The target is an NAD(+) diphosphatase from the Terrabacteria group.

Target sequence: MEYCNKCGNKLTEKECINCGISEGMVAYCENCDEFKFPMYNVAVSAVICNPDFSKILLIQQYGRPKNILVAGYVNKGENLEHALIREIKEEVGLDVIDFKFNASSYYEKSNTLICNFIVRAKNENYSLTTEVDAANWFTIEKSKEAIYKGSLAEKFYNLAIEKIQSCYN

Starting minibinder sequence: RRRRGRGIRRLEIRFEVDGERLRVPFEYDAERMSLDQIIAALRRRVYIAAIAFDDEEERAMRAAYEEVLRELRQ

Modelled complex:
Amino acid sequence: MEYCNKCGNKLTEKECINCGISEGMVAYCENCDEFKFPMYNVAVSAVICNPDFSKILLIQQYGRPKNILVAGYVNKGENLEHALIREIKEEVGLDVIDFKFNASSYYEKSNTLICNFIVRAKNENYSLTTEVDAANWFTIEKSKEAIYKGSLAEKFYNLAIEKIQSCYN
Amino acid sequence: RRRRGRGIRRLEIRFEVDGERLRVPFEYDAERMSLDQIIAALRRRVYIAAIAFDDEEERAMRAAYEEVLRELRQ
Repeated sequence: MEYCNKCGNKLTEKECINCGISEGMVAYCENCDEFKFPMYNVAVSAVICNPDFSKILLIQQYGRPKNILVAGYVNKGENLEHALIREIKEEVGLDVIDFKFNASSYYEKSNTLICNFIVRAKNENYSLTTEVDAANWFTIEKSKEAIYKGSLAEKFYNLAIEKIQSCYN
Repeated sequence: RRRRGRGIRRLEIRFEVDGERLRVPFEYDAERMSLDQIIAALRRRVYIAAIAFDDEEERAMRAAYEEVLRELRQ
């Protein structure tokens, strides 16, 4: 059982009812008269497209020759869109001209809510930080073979491609 | 954002799984950061990297990380 982050008292559990709907048993501070809802780390990741959506940027990290997505944590006090733009600029040096929410996923091992976006870059001219081993632009067709199979990146990639391609029939 | 100082240091957490050599690079500002701040930043870097690794890889990374911590504290 956890302690209250405001007063330090030991938390209890209390049924939380909101608009007639039970949220179940939630940690509660009797002293502060407050429910303590779960907290998450928050990260962004990006399916980065060139300006005409014909190519997708994939990167490699950690000495592993596997293609994944740009991703990074959201800083305290930062919103998702600023973190997205910042991480893309920091890791691959690209400017973002447009973006759209794609999907989110909870990553249990690090207690992280990952929010993925489809991103339109200003141009294709990337420059890499030392933390990124490689980056390549792939046509949509080639990217399906290139993405790291079985990864969370592939799950976001597949959802993004569906949205990018959905208007053709 | 402007560059600051000349105290930038680099280290890598290096490990191997099934013959594959893996690494987690880390940079820090030795002039502006205390040891505690460096360790906290390194821990955050490891948490980010763990998203990219399976269970066996994460265990190997953690073992290498603990050795890096021991070296930093010496």

All structures and effects on binding below are a prediction model's presumably reasonable guesses, and none has been measured.

Q: With the starting design as the reference, what does R1Y/L22Q do, at the binder's N-terminus and in its second strand?

A: The mutant is expected to be a weaker binder, so the reference stays. Binder L22 rests against target R64, while R1 has no lasting partner. The mutant cannot be placed reliably on the target, and the effects of its two edits cannot be separated.

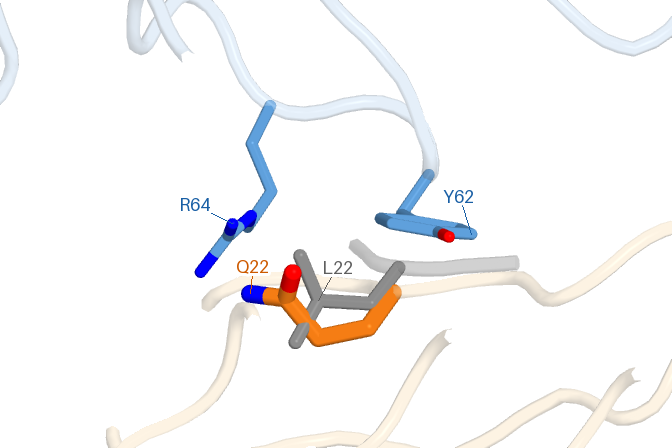
L22Q beside target Y62 and R64, with the old side chain in gray, the new one in orange and target residues in blue. In every panel, a dashed line is a polar contact in that particular model; a bond that most other predictions lack is treated as absent in the text.

Q: What about P25R/R45F, in the binder's second strand and first helix?

A: A weaker binder is expected, and both edits are dropped. In the reference, P25 lies against target E131 and R45 forms a salt bridge with it. Phenylalanine cannot pair with that negative charge, a plausible cost, but the mutant's position is uncertain and P25R may also contribute.

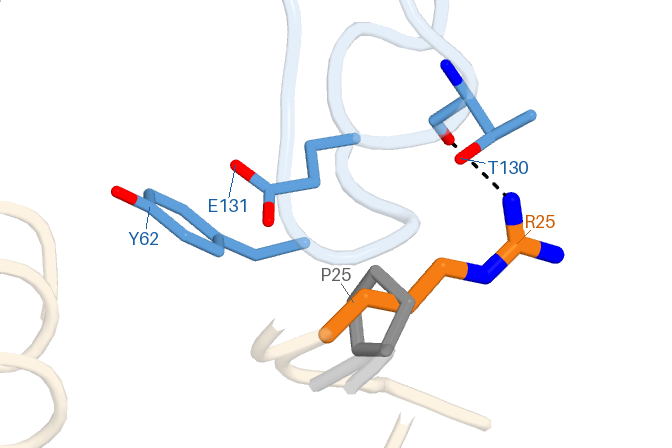
P25R with target Y62, T130 and E131.

Q: How does E27T/I51Y, in the same strand and helix, compare?

A: It is expected to bind about as well as the reference, which is retained. Binder T27 gives up the hydrogen bond from E27 to target T130. Y51 keeps the isoleucine's contacts with target Y107 and I114, reaches A43 and T112, and hydrogen-bonds to T112. A gain may offset a loss, or neither may matter much.

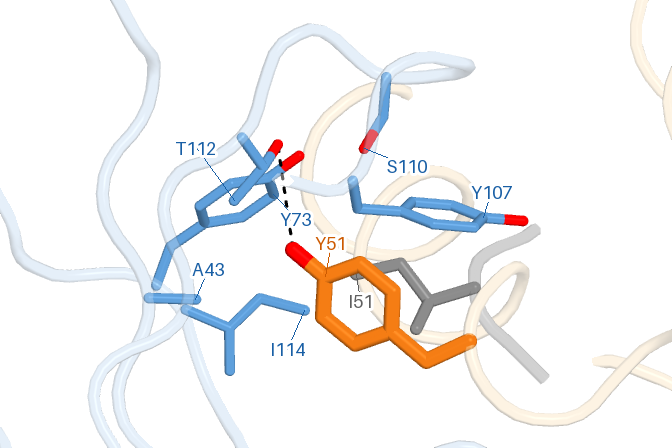
I51Y among target A43, Y73, Y107, S110, T112 and I114.

Q: What follows from R44I/I51L, both in the first helix?

A: This mutant is expected to be a weaker binder and is set aside. In the reference, R44 only grazes target Y73, while I51 sits against target Y107 and I114. Leucine branches differently and might fit that patch less well, but there is no dependable model of the complex, and the loss of arginine could equally be responsible.

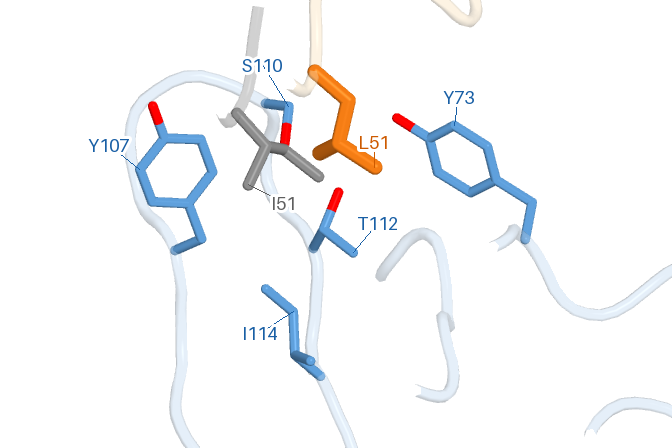
I51L with target Y73, Y107, S110, T112 and I114.

Q: What does L22G do on its own in the second strand?

A: It is expected to give a stronger binder and becomes the reference. Where leucine leans on target R64, glycine only brushes R64 and Y62. Binder E20 gains a salt bridge to R64, while the A52 backbone loses its hydrogen bond to it. Binder Y47 also gains contact with target Y73 and a backbone hydrogen bond to S110. Removing the side chain, or freeing the backbone, may let the binder settle differently around R64.

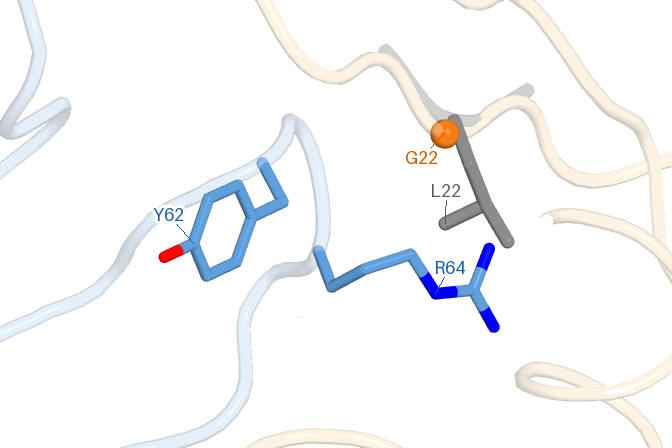
L22G beside target Y62 and R64.

Q: And G22Y, at the same position?

A: The expectation is a weaker binder, so G22 stays. Glycine makes only slight contact with target Y62 and R64, and with tyrosine the binder has no clear placement. Since glycine outperforms both leucine and tyrosine, this spot probably favors small size or backbone freedom.

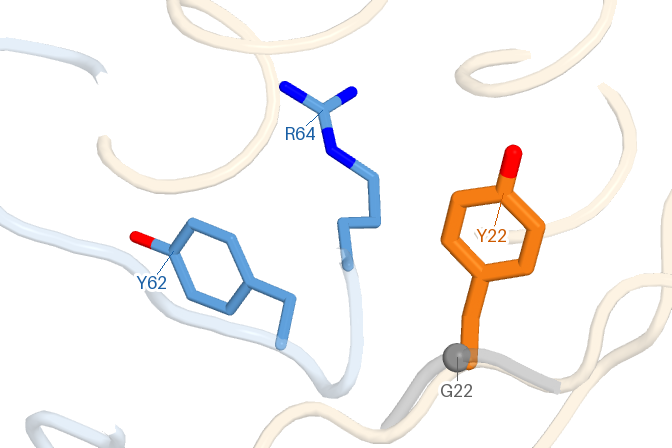
G22Y beside target Y62 and R64.

Q: How does R44F/I48L, a turn apart in the first helix, fare?

A: It is expected to be a much weaker binder and is discarded. In the reference, R44 lies against target Y73 and hydrogen-bonds to N75, while I48 covers target G72 and Y73. Phenylalanine's side chain cannot make that bond, and leucine reshapes the adjoining surface. Disturbing both partners of Y73 may explain the large drop, though the mutant yields no trustworthy arrangement to inspect.

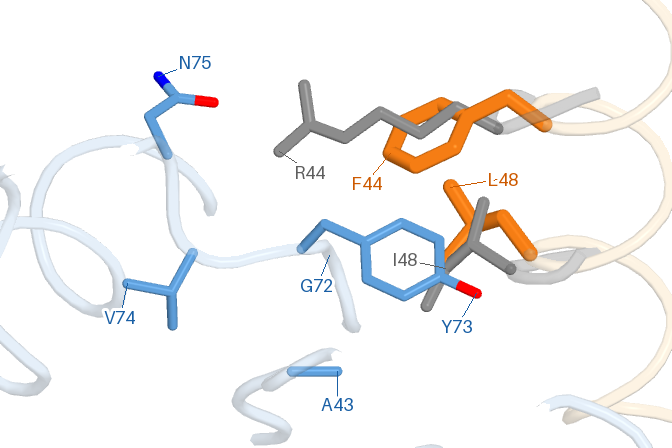
R44F and I48L with target A43, G72, Y73, V74 and N75.

Q: What is the effect of E20Q/I48M, in the second strand and first helix?

A: A stronger binder is expected, and both edits enter the reference. Q20 keeps the backbone hydrogen bond to target R64 but loses the salt bridge. M48 covers target G72 and Y73, as isoleucine does.

Elsewhere, binder R44 gains a backbone hydrogen bond to target Y73 and loses its bond to N75. Binder E58 gains a salt bridge to target K109, and binder Y47 loses its Y73 contact and its backbone bond to S110. Flexible, unbranched methionine may fit the surface better, but neither edit can be credited alone.

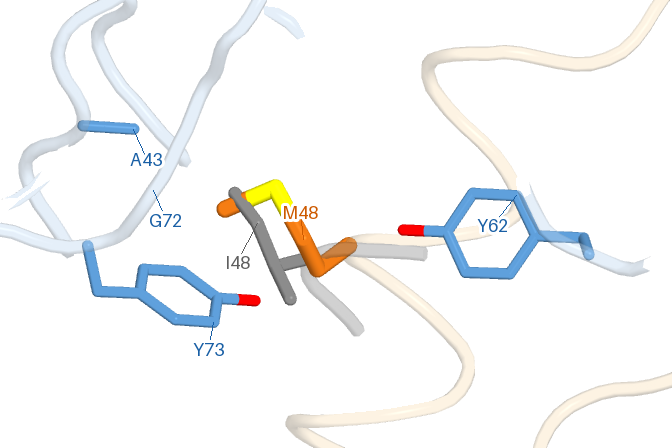
I48M with target A43, Y62, G72 and Y73.

Q: What happens with the single helix edit R44L?

A: The mutant is expected to be a weaker binder, so R44 remains. Leucine preserves the packing and backbone hydrogen bond with target Y73, but loses the hydrogen bond that arginine now makes to target N41. A new backbone bond from binder M48 to Y73 and a contact from I51 to target T112 do not compensate. Arginine's long reach and polar tip appear useful here.

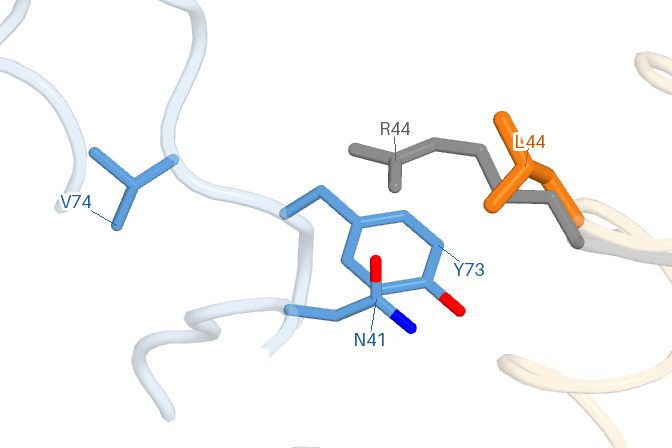
R44L with target N41, Y73 and V74.

Q: How about Y47N, one turn along that helix?

A: This is expected to be a stronger binder, and N47 is carried forward. Both tyrosine and asparagine rest against target S110, so the contacts do not explain the gain. A small polar side chain may simply suit this polar target loop better than a large ring.

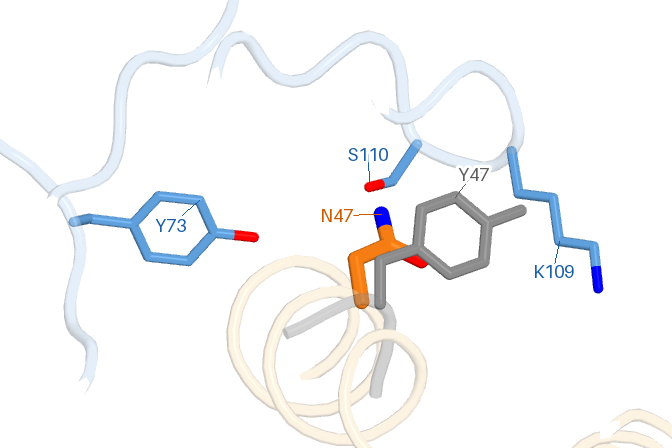
Y47N near target Y73, K109 and S110.

Q: What does R21P/F53M do, in the second strand and the loop between the helices?

A: It yields what is expected to be a stronger binder, which becomes the reference. Before and after, the backbone at binder position 21 hydrogen-bonds to target R64, and residue 53 lies against target Y62. These unchanged contacts offer no explanation. Proline restricts the backbone and could hold its carbonyl ready for R64, but this pair of edits does not show which one helps.

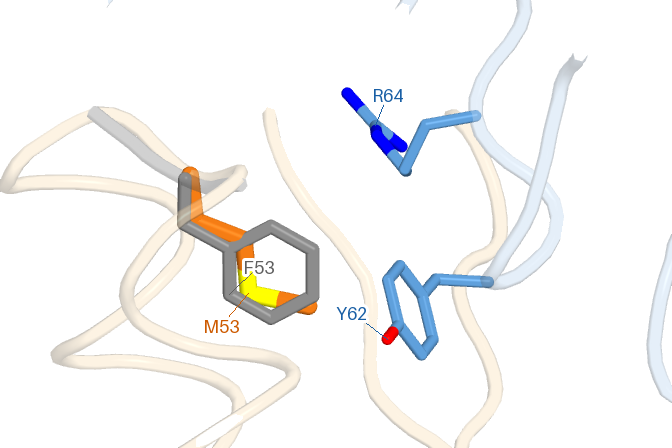
F53M beside target Y62 and R64.

Q: What comes of E71A, near the end of the binder's second helix?

A: Binding is expected to be about the same, and the edit is not kept. Neither side chain has a steady partner on the target, consistent with a position outside the interface. Binder D54 gains a backbone hydrogen bond to target Y148, with no evident benefit.

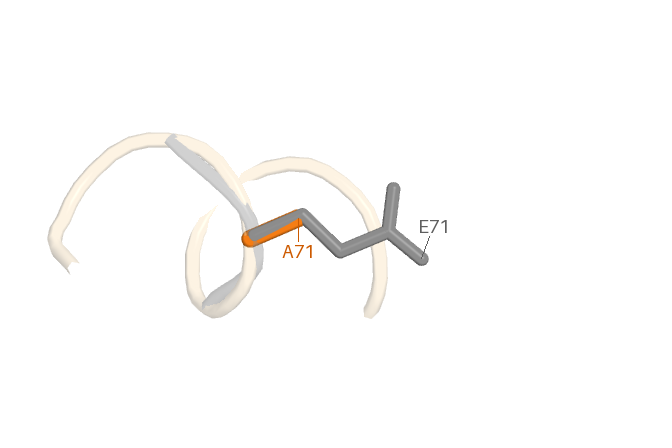
E71A, with no target residue near enough to draw.

Q: And E56A, near the start of that helix?

A: An equally strong binder is expected, more or less, and the reference stands. Although its neighbors D55 and E57 form salt bridges to the target, position 56 makes no persistent contact as glutamate or alanine. The backbone bond from binder D54 to target Y148 appears again, and again seems to matter little.

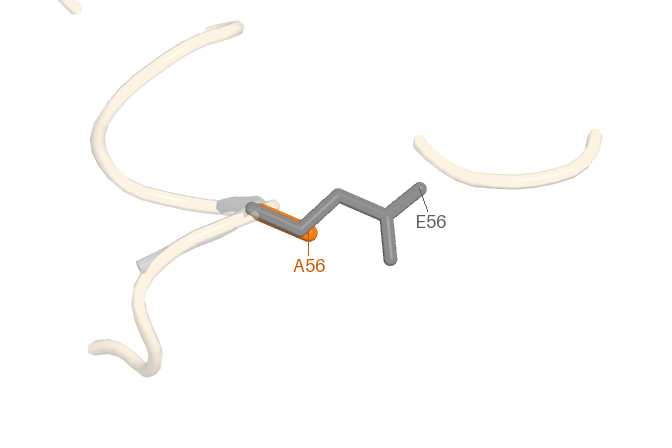
E56A, which has no target residue close enough to be shown.

Q: How does F15W, in the binder's first strand, turn out?

A: It is expected to be a weaker binder, so F15 is kept. Phenylalanine lies against target R64, whereas tryptophan only skims R64 and Y62. Binder P21 loses its backbone bond to R64, A52 its contact with Y62, and D54 its salt bridge to target K66. New hydrogen bonds from D54 to target Y148 and from E58 to target Y107, plus E58 packing against K109, do not make up for this. The larger ring probably unsettles the fit around R64.

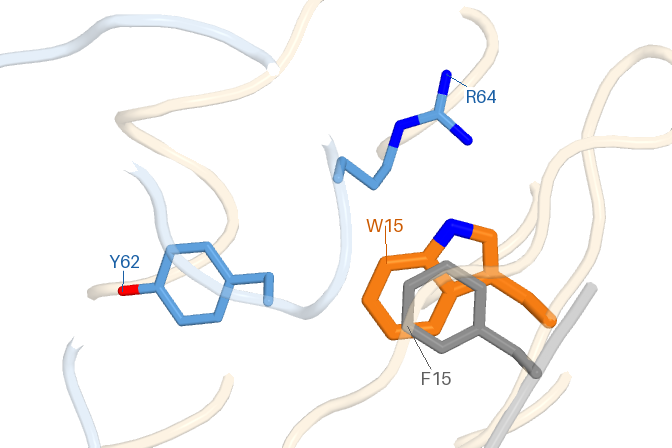
F15W beside target Y62 and R64.

Q: What about F15I/A50F, in the first strand and first helix?

A: Weaker binding is expected, and neither edit is adopted. I15 loses the phenylalanine's contact with target R64. The backbone bonds from binder Q20 and P21 to R64 also go, as does the contact of M53 with target Y62.

F50 packs against target Y107 and makes a backbone hydrogen bond to it, where alanine hardly reaches. Binder R23, M48 and I51 add contacts with target Y62, Y73 and T112, respectively. The losses around R64 seem to outweigh these gains, echoing F15W, although A50F may share the blame.

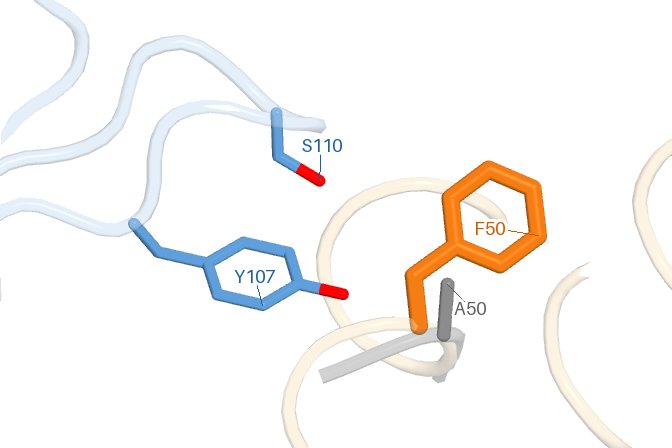
A50F with target Y107 and S110.

Q: What happens when P21R restores the original residue in the second strand?

A: The result is expected to be a weaker binder, so P21 stays. The backbone hydrogen bond to target R64 disappears, and R21 only grazes target G63. Because M53 is unchanged, this mutant isolates a benefit of proline in this reference. Arginine makes the same bond in an earlier reference, so proline probably steadies it without being essential to it.

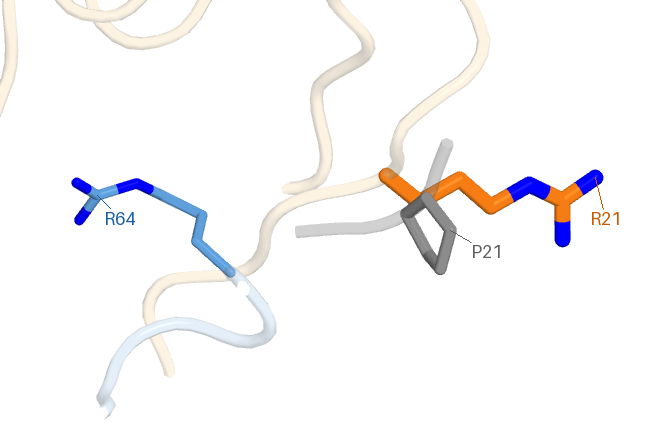
P21R beside target R64.

The best design overall carries E20Q/R21P/L22G/Y47N/I48M/F53M. It is expected to be a much stronger binder than the start, and its interface is predicted with confidence.

Final sequence: RRRRGRGIRRLEIRFEVDGQPGRVPFEYDAERMSLDQIIAALRRRVNMAAIAMDDEEERAMRAAYEEVLRELRQ

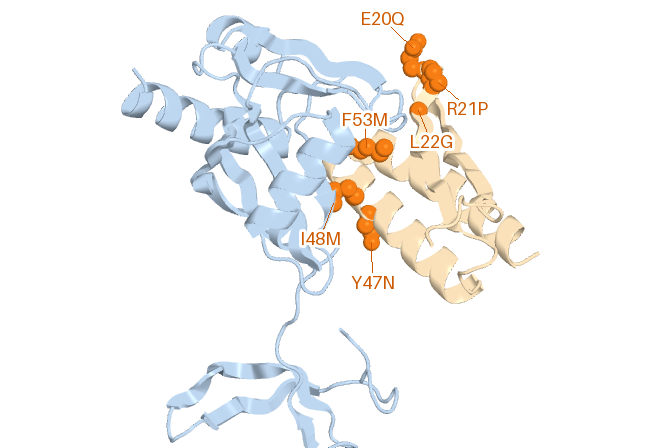
The whole final complex, with the target in pale blue, the binder in pale orange and side chains that differ from the start as orange spheres.

The predictions favor a binder that fits closely around the target's Y62–R64 loop. Binder F15 lies against R64, the backbones of Q20 and a rigid P21 hydrogen-bond to it, and glycine is preferred at 22. Binder R23 pairs its backbone with that of Y62 and forms a salt bridge to target D133, while A49, A52 and M53 give Y62 nonpolar neighbors.

Along the first helix, the favored design offers target Y73 a long, polar R44 and a flexible M48, meets S110 with a small polar N47, and covers Y107 and I114 with a hydrophobic I51. Complementary charges complete the modelled interface, though none is tested alone: binder R45 pairs with target E131, and the acidic D54, D55, E57 and E58 meet target R64, K66 and K109.

The predictions argue against bulk at binder position 22, tryptophan at 15, leucine at 44 and a return to arginine at 21. They are indifferent to alanine at 56 or 71, and they do not reward extra contacts elsewhere when the backbone bonds to target R64 are lost.